# A minibinder for a DUF2958 domain-containing protein

The target is a DUF2958 domain-containing protein from Campylobacterales.

Target sequence: MELIPKEIKEQIPKLYDTEDQKDPIVFCKLFLDGWTWFITELSIDGDICFGYVVSPFCEGELGYFFLSELNALKNPLKLGIELDEHFTPVPLSKIKKTS

Starting binder: QKLLSAFEALSSSKRRGRLIDKLELEVELLEAQGGDPEENAELVKRIQREIERMRQGKSDRVPAAASVEDVQAYFDMLSGKKEKKKEKQ

Predicted structure:
């Protein structure tokens, strides 16, 4: 099952498309337990993301991550990462402010 | 701490290689797809610059600190999968 529906993927800028933006838009949010992945850019093949990752160990870091790797992760209850279906696109600064 | 940073850099070098491969594919797809040629050319330029920097170990866009291995280790810890053998009896 795909973590991100096609219609959402189509809204996400390509890799490096937001380089000149001070405050890029976060288009979707993936989560599992204390981990959250906020996505600002997506590769054409839909596997590489650039975005903001919040974890139990740090308040947040920008970086690349692979959806194929995230799709393979399960927590101890065998639950996988999920898309936040109520998330609406917001500037990254709004995410860092509430984190 | 420099020691922790060196460990993280070593772990991320494997992800850097995979990322370079994927970024090279992104360039190929940008050059092959339709759309705005000027926009696509600008993205190709930016990505090729990133690839070159990654080969030199200088990328500004590193893999996120939470590698798949780190996330899996955290979930293993939550399940109580620990070995109690820290030293021999």
């Amino acid at each position: 099952m795909e973590l991100i529906p096609k219609e959402i993927k189509e809204q996400i800028p390509k890799l490096y498309d937001t380089e000149d933006q001070k405050d890029p838009i976060v288009f979707c949010k993936l989560f599992l337990d204390g981990w959250t992945w906020f996505i600002t850019e997506l590769s054409i093949d839909g596997d590489i993301c650039f975005g903001y990752v919040v974890s139990p160990f740090c308040e947040g870091e920008l970086g690349y991550f692979f959806l194929s790797e995230l799709n393979a992760l399960k927590n101890p209850l065998k639950l996988g990462i999920e898309l936040d279906e109520h998330f609406t696109p917001v500037p990254l600064s709004k995410i860092k402010k509430t984190s | 701490q420099k020691l922790l940073s060196a460990f993280e850099a070593l772990s991320s070098s494997k992800r850097r290689g995979r990322l370079i491969d994927k970024l090279e594919l992104e360039v190929e797809l940008l050059e092959a797809q339709g759309g705005d040629p000027e926009e696509n050319a600008e993205l190709v330029k930016r990505i090729q610059r990133e690839i070159e920097r990654m080969r030199q170990g200088k990328s500004d866009r590193v893999p996120a600190a939470a590698s798949v291995e780190d996330v899996q280790a955290y979930f293993d810890m939550l399940s109580g999968k620990k070995e109690k053998k820290k030293e021999k009896q």

All structures and binding effects here are model predictions, not experimental findings.

## The faces of the three helices

The first step, L29Y+Q72R, is predicted to be harmless but brings no gain. In helix 1, the tyrosine keeps the leucine's contact with target I44 and extends to D45. In helix 3, the arginine only grazes the target, as the glutamine does. The starting design remains the incumbent.

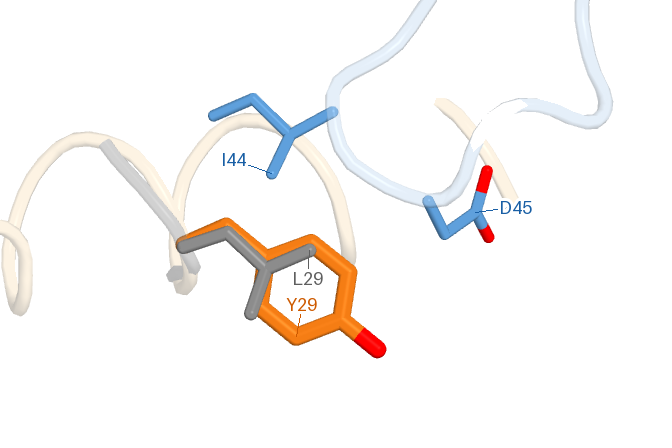
L29Y beside target I44 and D45, with the old side chain gray, the new one orange and target residues blue. These views use one predicted model apiece and draw its polar contacts as dashes; a bond that most other predictions lack is treated as absent in the text.

L43K+V68A leaves predicted binding about level, and is not kept. Binder L43, in helix 2, rests against target K14, Y16 and D17; lysine trades that packing for a salt bridge to D17, perhaps an even exchange. The smaller A68 in helix 3 still reaches target E69.

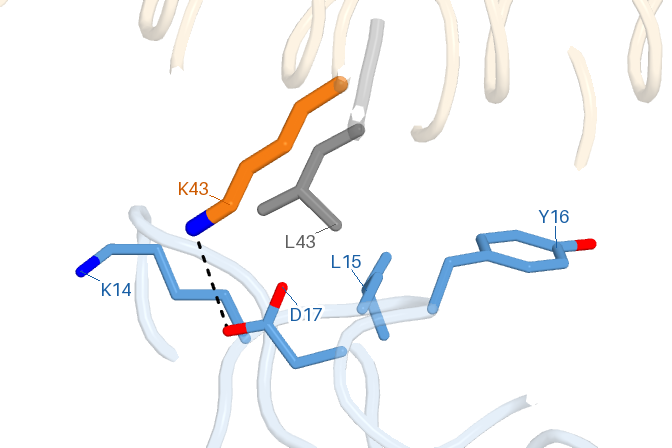
L43K near target K14, L15, Y16 and D17.

With L19F+F75Y, the design is about as likely to bind, by the model, so the incumbent stays. In helix 1, F19 holds target I48 and Y64 but loses F66. In helix 3, the hydroxyl of Y75 allows a hydrogen bond to target D33, while packing on L32, W35 and K74 disappears.

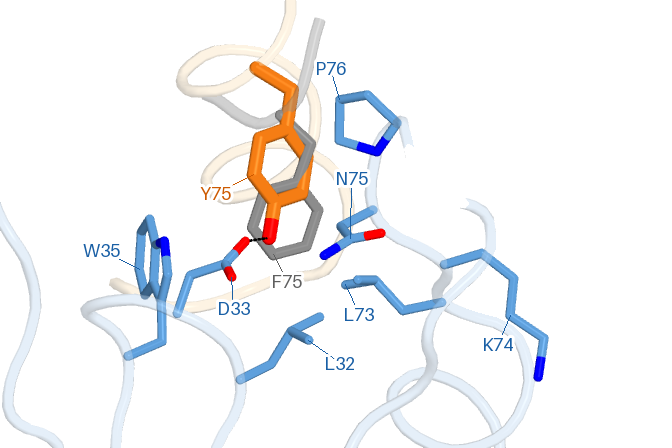
F75Y among target L32, D33, W35 and L73 to P76.

K22R+V68R is also predicted to be harmless, and is set aside. Arginine at binder position 22 preserves the positive charge and the salt bridges to target D45 and D47. R68 adds a contact with target L73, though some packing slips elsewhere.

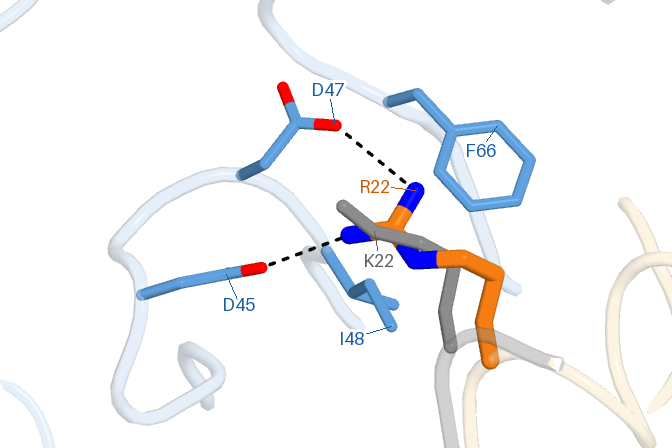
K22R with target D45, D47, I48 and F66.

## The polar margins

The model sees little change in binding from R15I+Q33G, and the incumbent stands. Isoleucine in helix 1 merely brushes target F66, against which the arginine rests. Glycine in the following loop removes a faint contact with target K14 and I44. Both positions appear peripheral.

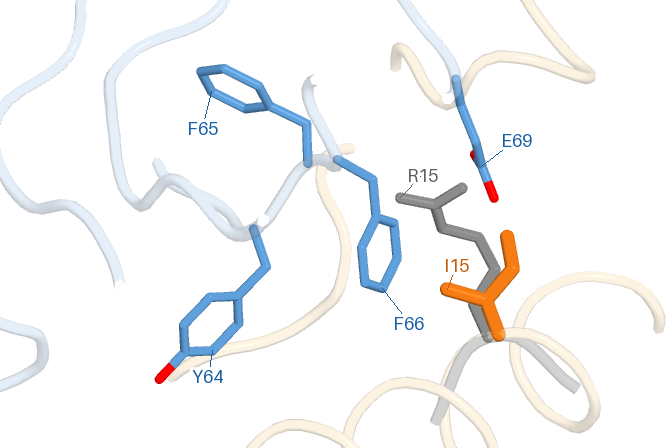
R15I near target Y64, F65, F66 and E69.

D70S+F75Y has a neutral predicted effect and is not adopted. Serine gives up the aspartate's marginal contact with target W35. Binder Y75 again hydrogen-bonds to target D33 while leaving L32 and W35, which suggests that the polar gain only offsets the lost packing.

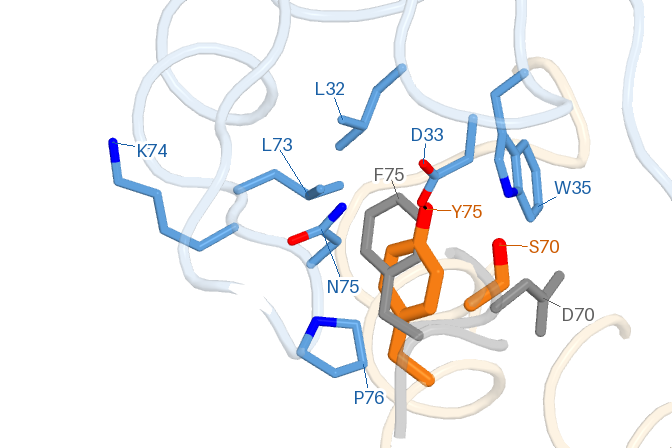
F75Y and D70S, with target L32, D33, W35 and L73 to P76.

Next, R18A+I47V is predicted to be harmless, without displacing the incumbent. Alanine in helix 1 forfeits a salt bridge to target E69 and packing on F66, and the shorter valine in helix 2 no longer rests on target Y16. These contacts seem dispensable here.

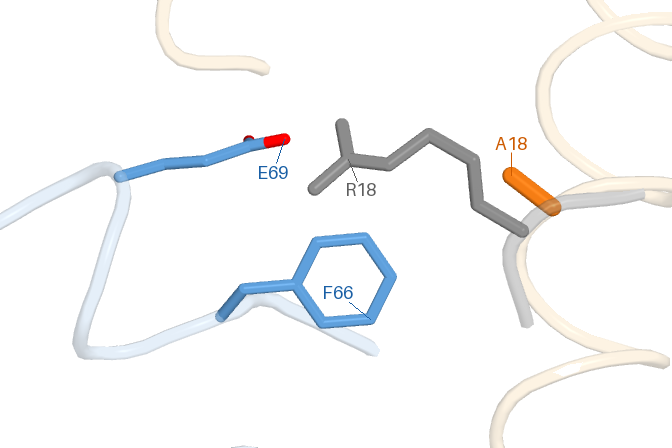
R18A opposite target F66 and E69.

L25H+E39Q makes binding neither more nor less likely, by the model, and is dropped. Histidine, like leucine, hardly meets target D45. In helix 2, glutamine turns a like-charge encounter with target D17 into a hydrogen bond, chemically sensible but without evident reward.

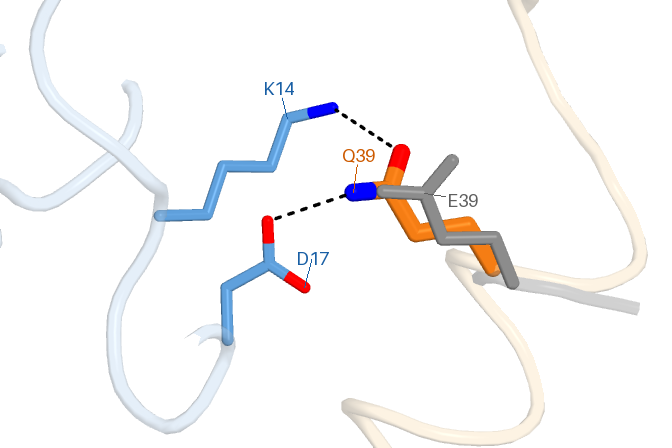
E39Q near target K14 and D17.

## Helix 1, the central loop and the surface around target W35

L19E+E26N is predicted to diminish binding sharply, and the incumbent is retained. Binder position 19 now places a charge against target Y64 and F66 and loses I48. Binder E26 packs on target L15, S43 and I44 and hydrogen-bonds to the I44 backbone; the shorter asparagine does neither. Charge on a nonpolar surface and a lost anchor are both plausible causes.

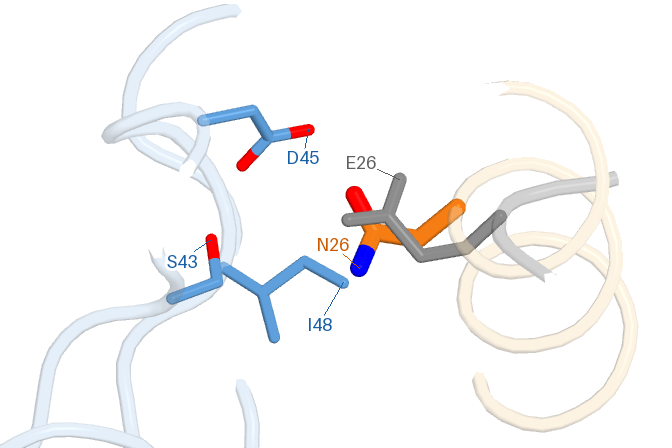
E26N near target S43, D45 and I48, with the old binder laid onto the new pose.

E50D+A65S+A66M+V68A is predicted to boost binding and becomes the incumbent. In helix 2, D50 retains the hydrogen bond to target Y16. In the loop, S65 turns a glancing contact with target E61 into side-chain and backbone hydrogen bonds, while the long, nonpolar M66 keeps target W35 and exchanges V53 for F57.

Binder A68 touches target L70 and L73 as well as E69, and binder Q72 now packs on L73 and bonds to the K74 backbone. The loop and helix 3 may be seating better, though no single replacement can be credited.

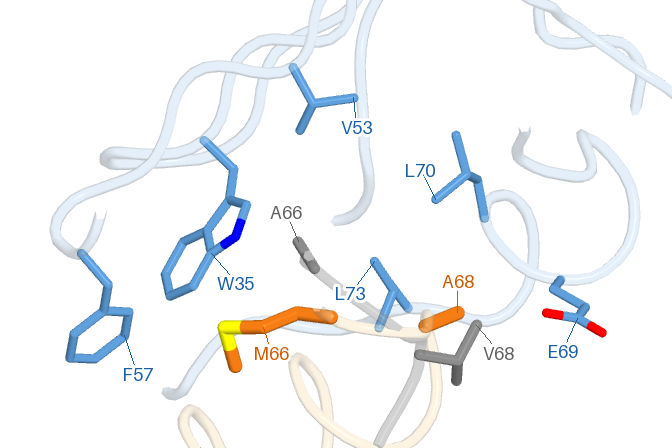
A66M and V68A with target W35, V53, F57, E69, L70 and L73.

The step L43I+D50E+V71F+Q72F is predicted to be harmful and is rejected. Binder I43 and E50 keep their predecessors' contacts. In helix 3, F71 stays on target W35 but shifts from L73 to L32 and N75, and F72 cannot make the glutamine's hydrogen bond to the target K74 backbone. The added rings may crowd this surface.

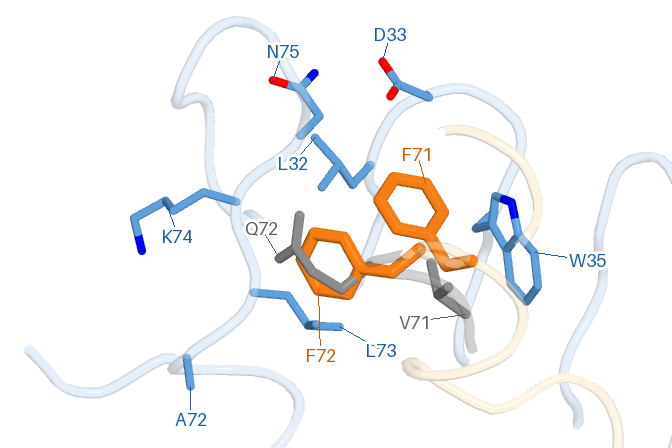
V71F and Q72F with target L32, D33, W35 and A72 to N75.

After K22L+E39K+L43I+R61Y, the design is far less likely to bind, by the model, and the incumbent holds. Binder L22 and loop residue Y61 preserve their packing but lose salt bridges to target D47 and E41, respectively. Binder K39 gains one to target D17, and I43 changes little. Positive charge may therefore matter more at positions 22 and 61 than at 39.

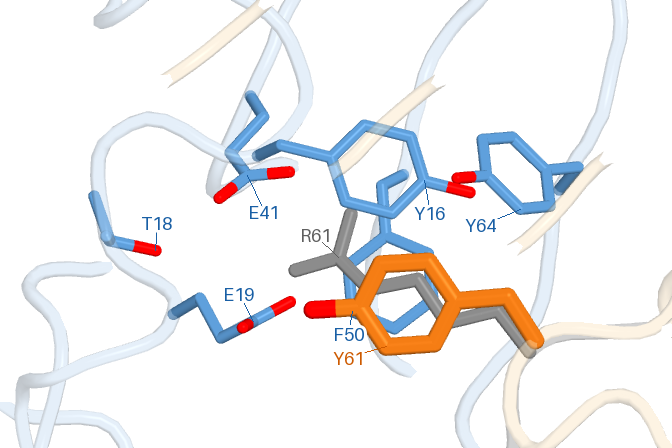
R61Y among target Y16, T18, E19, E41, F50 and Y64.

L43F+F75L is predicted to be helpful and is carried forward as the incumbent. Binder F43 presents a broader face to the same target residues, K14 and D17. The smaller L75 keeps target L32, D33 and N75 but releases W35 and P76, while binder V71 gains target W37 and binder Y74 gains P56. Helix 3 may settle better with less bulk, although either replacement could be responsible.

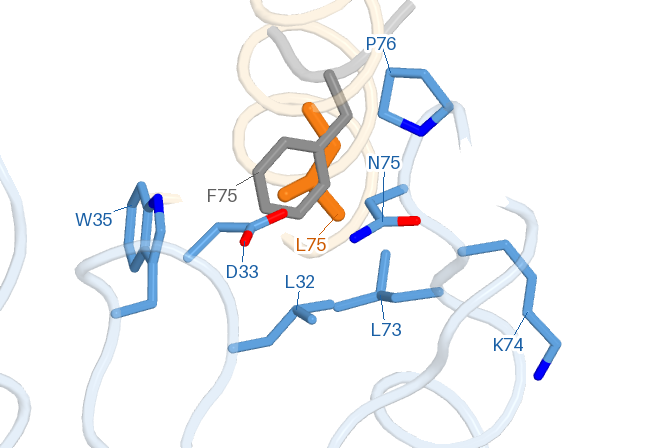
F75L among target L32, D33, W35 and L73 to P76.

## Helix 3 and the side chains flanking it

L29M+L30E+R61M+L75I is predicted to be very harmful, so the incumbent is unchanged. The model cannot place this binder reliably, leaving its contacts unknown. In the incumbent, L29 and L30 cover target I44, L75 meets target L32, and R61 pairs with target E41 while packing on Y16, F50 and Y64. Losing the arginine's charge is one suspect, and adding a charge beside target I44 is another.

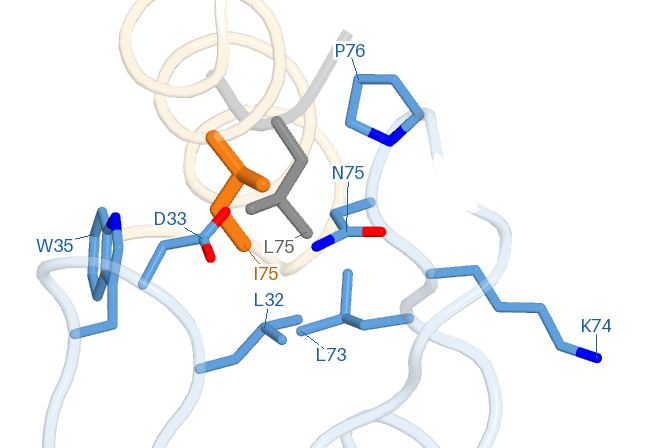
L75I with target L32, D33, W35 and L73 to P76.

K81L+K88N lowers the modelled likelihood of binding and is discarded. These positions, late in helix 3, make no lasting contact with the target before or after. Binder R18 loses target F66, but the contacts offer no clear explanation.

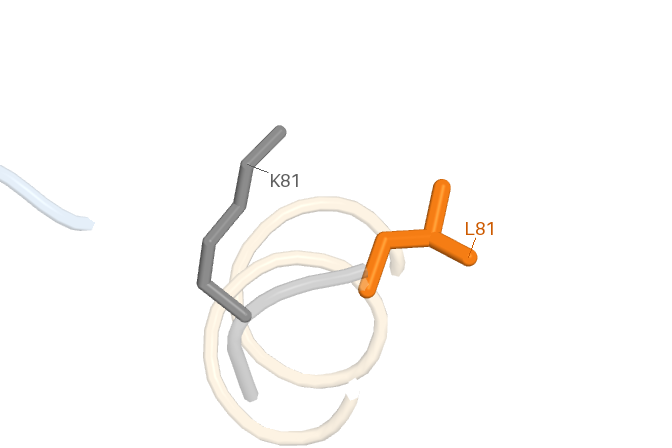
K81L, with the old binder laid onto the new pose and no target residue close enough to draw.

F43L+P63L+V71I+S79A is predicted to diminish binding, and the incumbent remains. Binder L43 regains target Y16, loop residue L63 packs on target Y64 and F66, and A79 keeps target P76. However, I71 loses target W37, and binder R61 loses a hydrogen bond to target Y64. The added packing apparently fails to compensate.

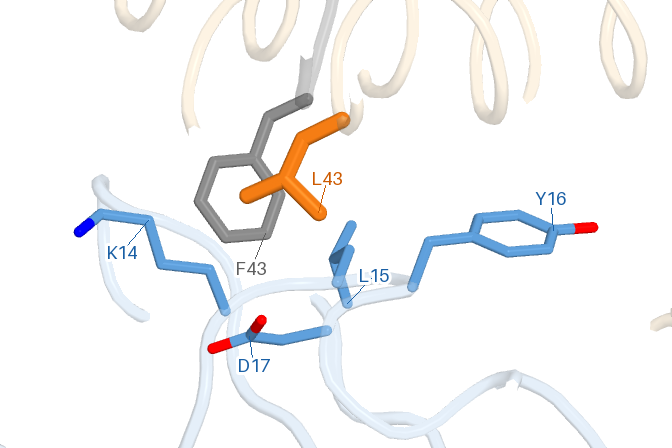
F43L near target K14, L15, Y16 and D17.

V62R+V71I is less likely to bind, by the model, and is not retained. Loop residue 62 hydrogen-bonds to target Y64 backbone to backbone, which arginine preserves. Binder I71 again keeps target W35 and L73 but misses W37. Every enlargement of V71 accompanies a poorer prediction, suggesting a snug site, though none is tested alone.

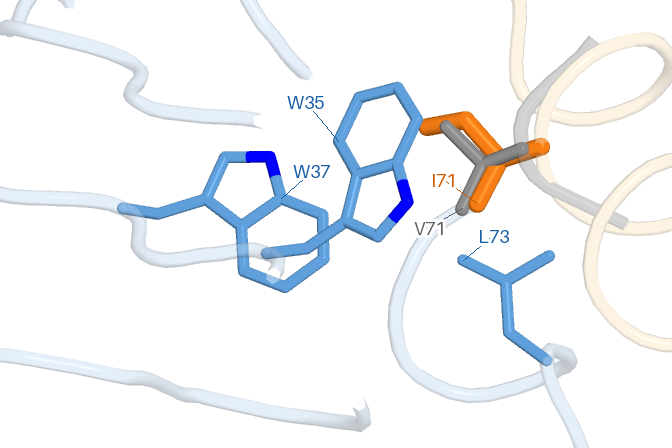
V71I against target W35, W37 and L73.

## The whole interface

The best design carries L43F+E50D+A65S+A66M+V68A+F75L. It is predicted to bind far better than the start, and its interface is modelled with confidence.

Final binder: QKLLSAFEALSSSKRRGRLIDKLELEVELLEAQGGDPEENAEFVKRIQRDIERMRQGKSDRVPASMSAEDVQAYLDMLSGKKEKKKEKQ

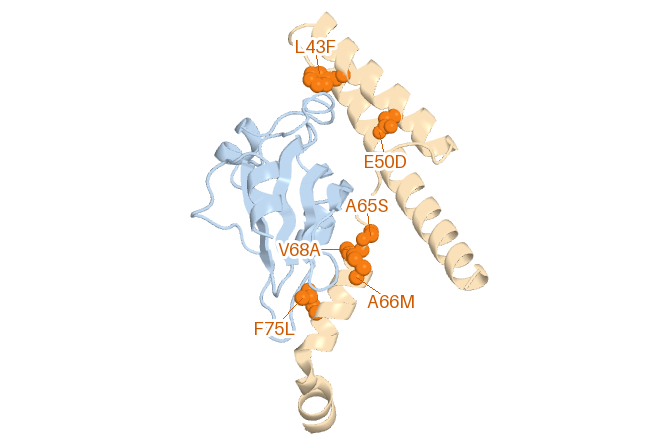
The final complex, with the target pale blue, the binder pale orange and side chains that differ from the start as orange spheres.

The predictions favor a helix 1 with nonpolar residues at 19, 29 and 30, covering target Y64, F66 and I44. They also favor a positive residue at 22 facing target D47, and glutamate at 26 reaching the target I44 backbone. In helix 2, the preferred design sets phenylalanine at 43 against target K14 and D17, while R46 and D50 hydrogen-bond to target Y16.

In the loop, the model favors arginine at 61, which combines aromatic packing with a salt bridge to target E41. Binder residues 62 and 64 pair with the target Y64 backbone, serine at 65 bonds to target E61, and methionine at 66 lies on target W35 and F57. Helix 3 fares best with modest aliphatic residues at 68, 71 and 75, glutamine at 72 for the target K74 backbone, and Y74 against target W35, P56 and F57.

Because the replacements come in groups, individual preferences remain inferences. The predictions argue against acidic residues at 19 or 30, shortening E26, removing the charge at 22 or 61, and adding bulk at 71 or 72. Extra polar bonds to target D17 or D33 bring no evident benefit.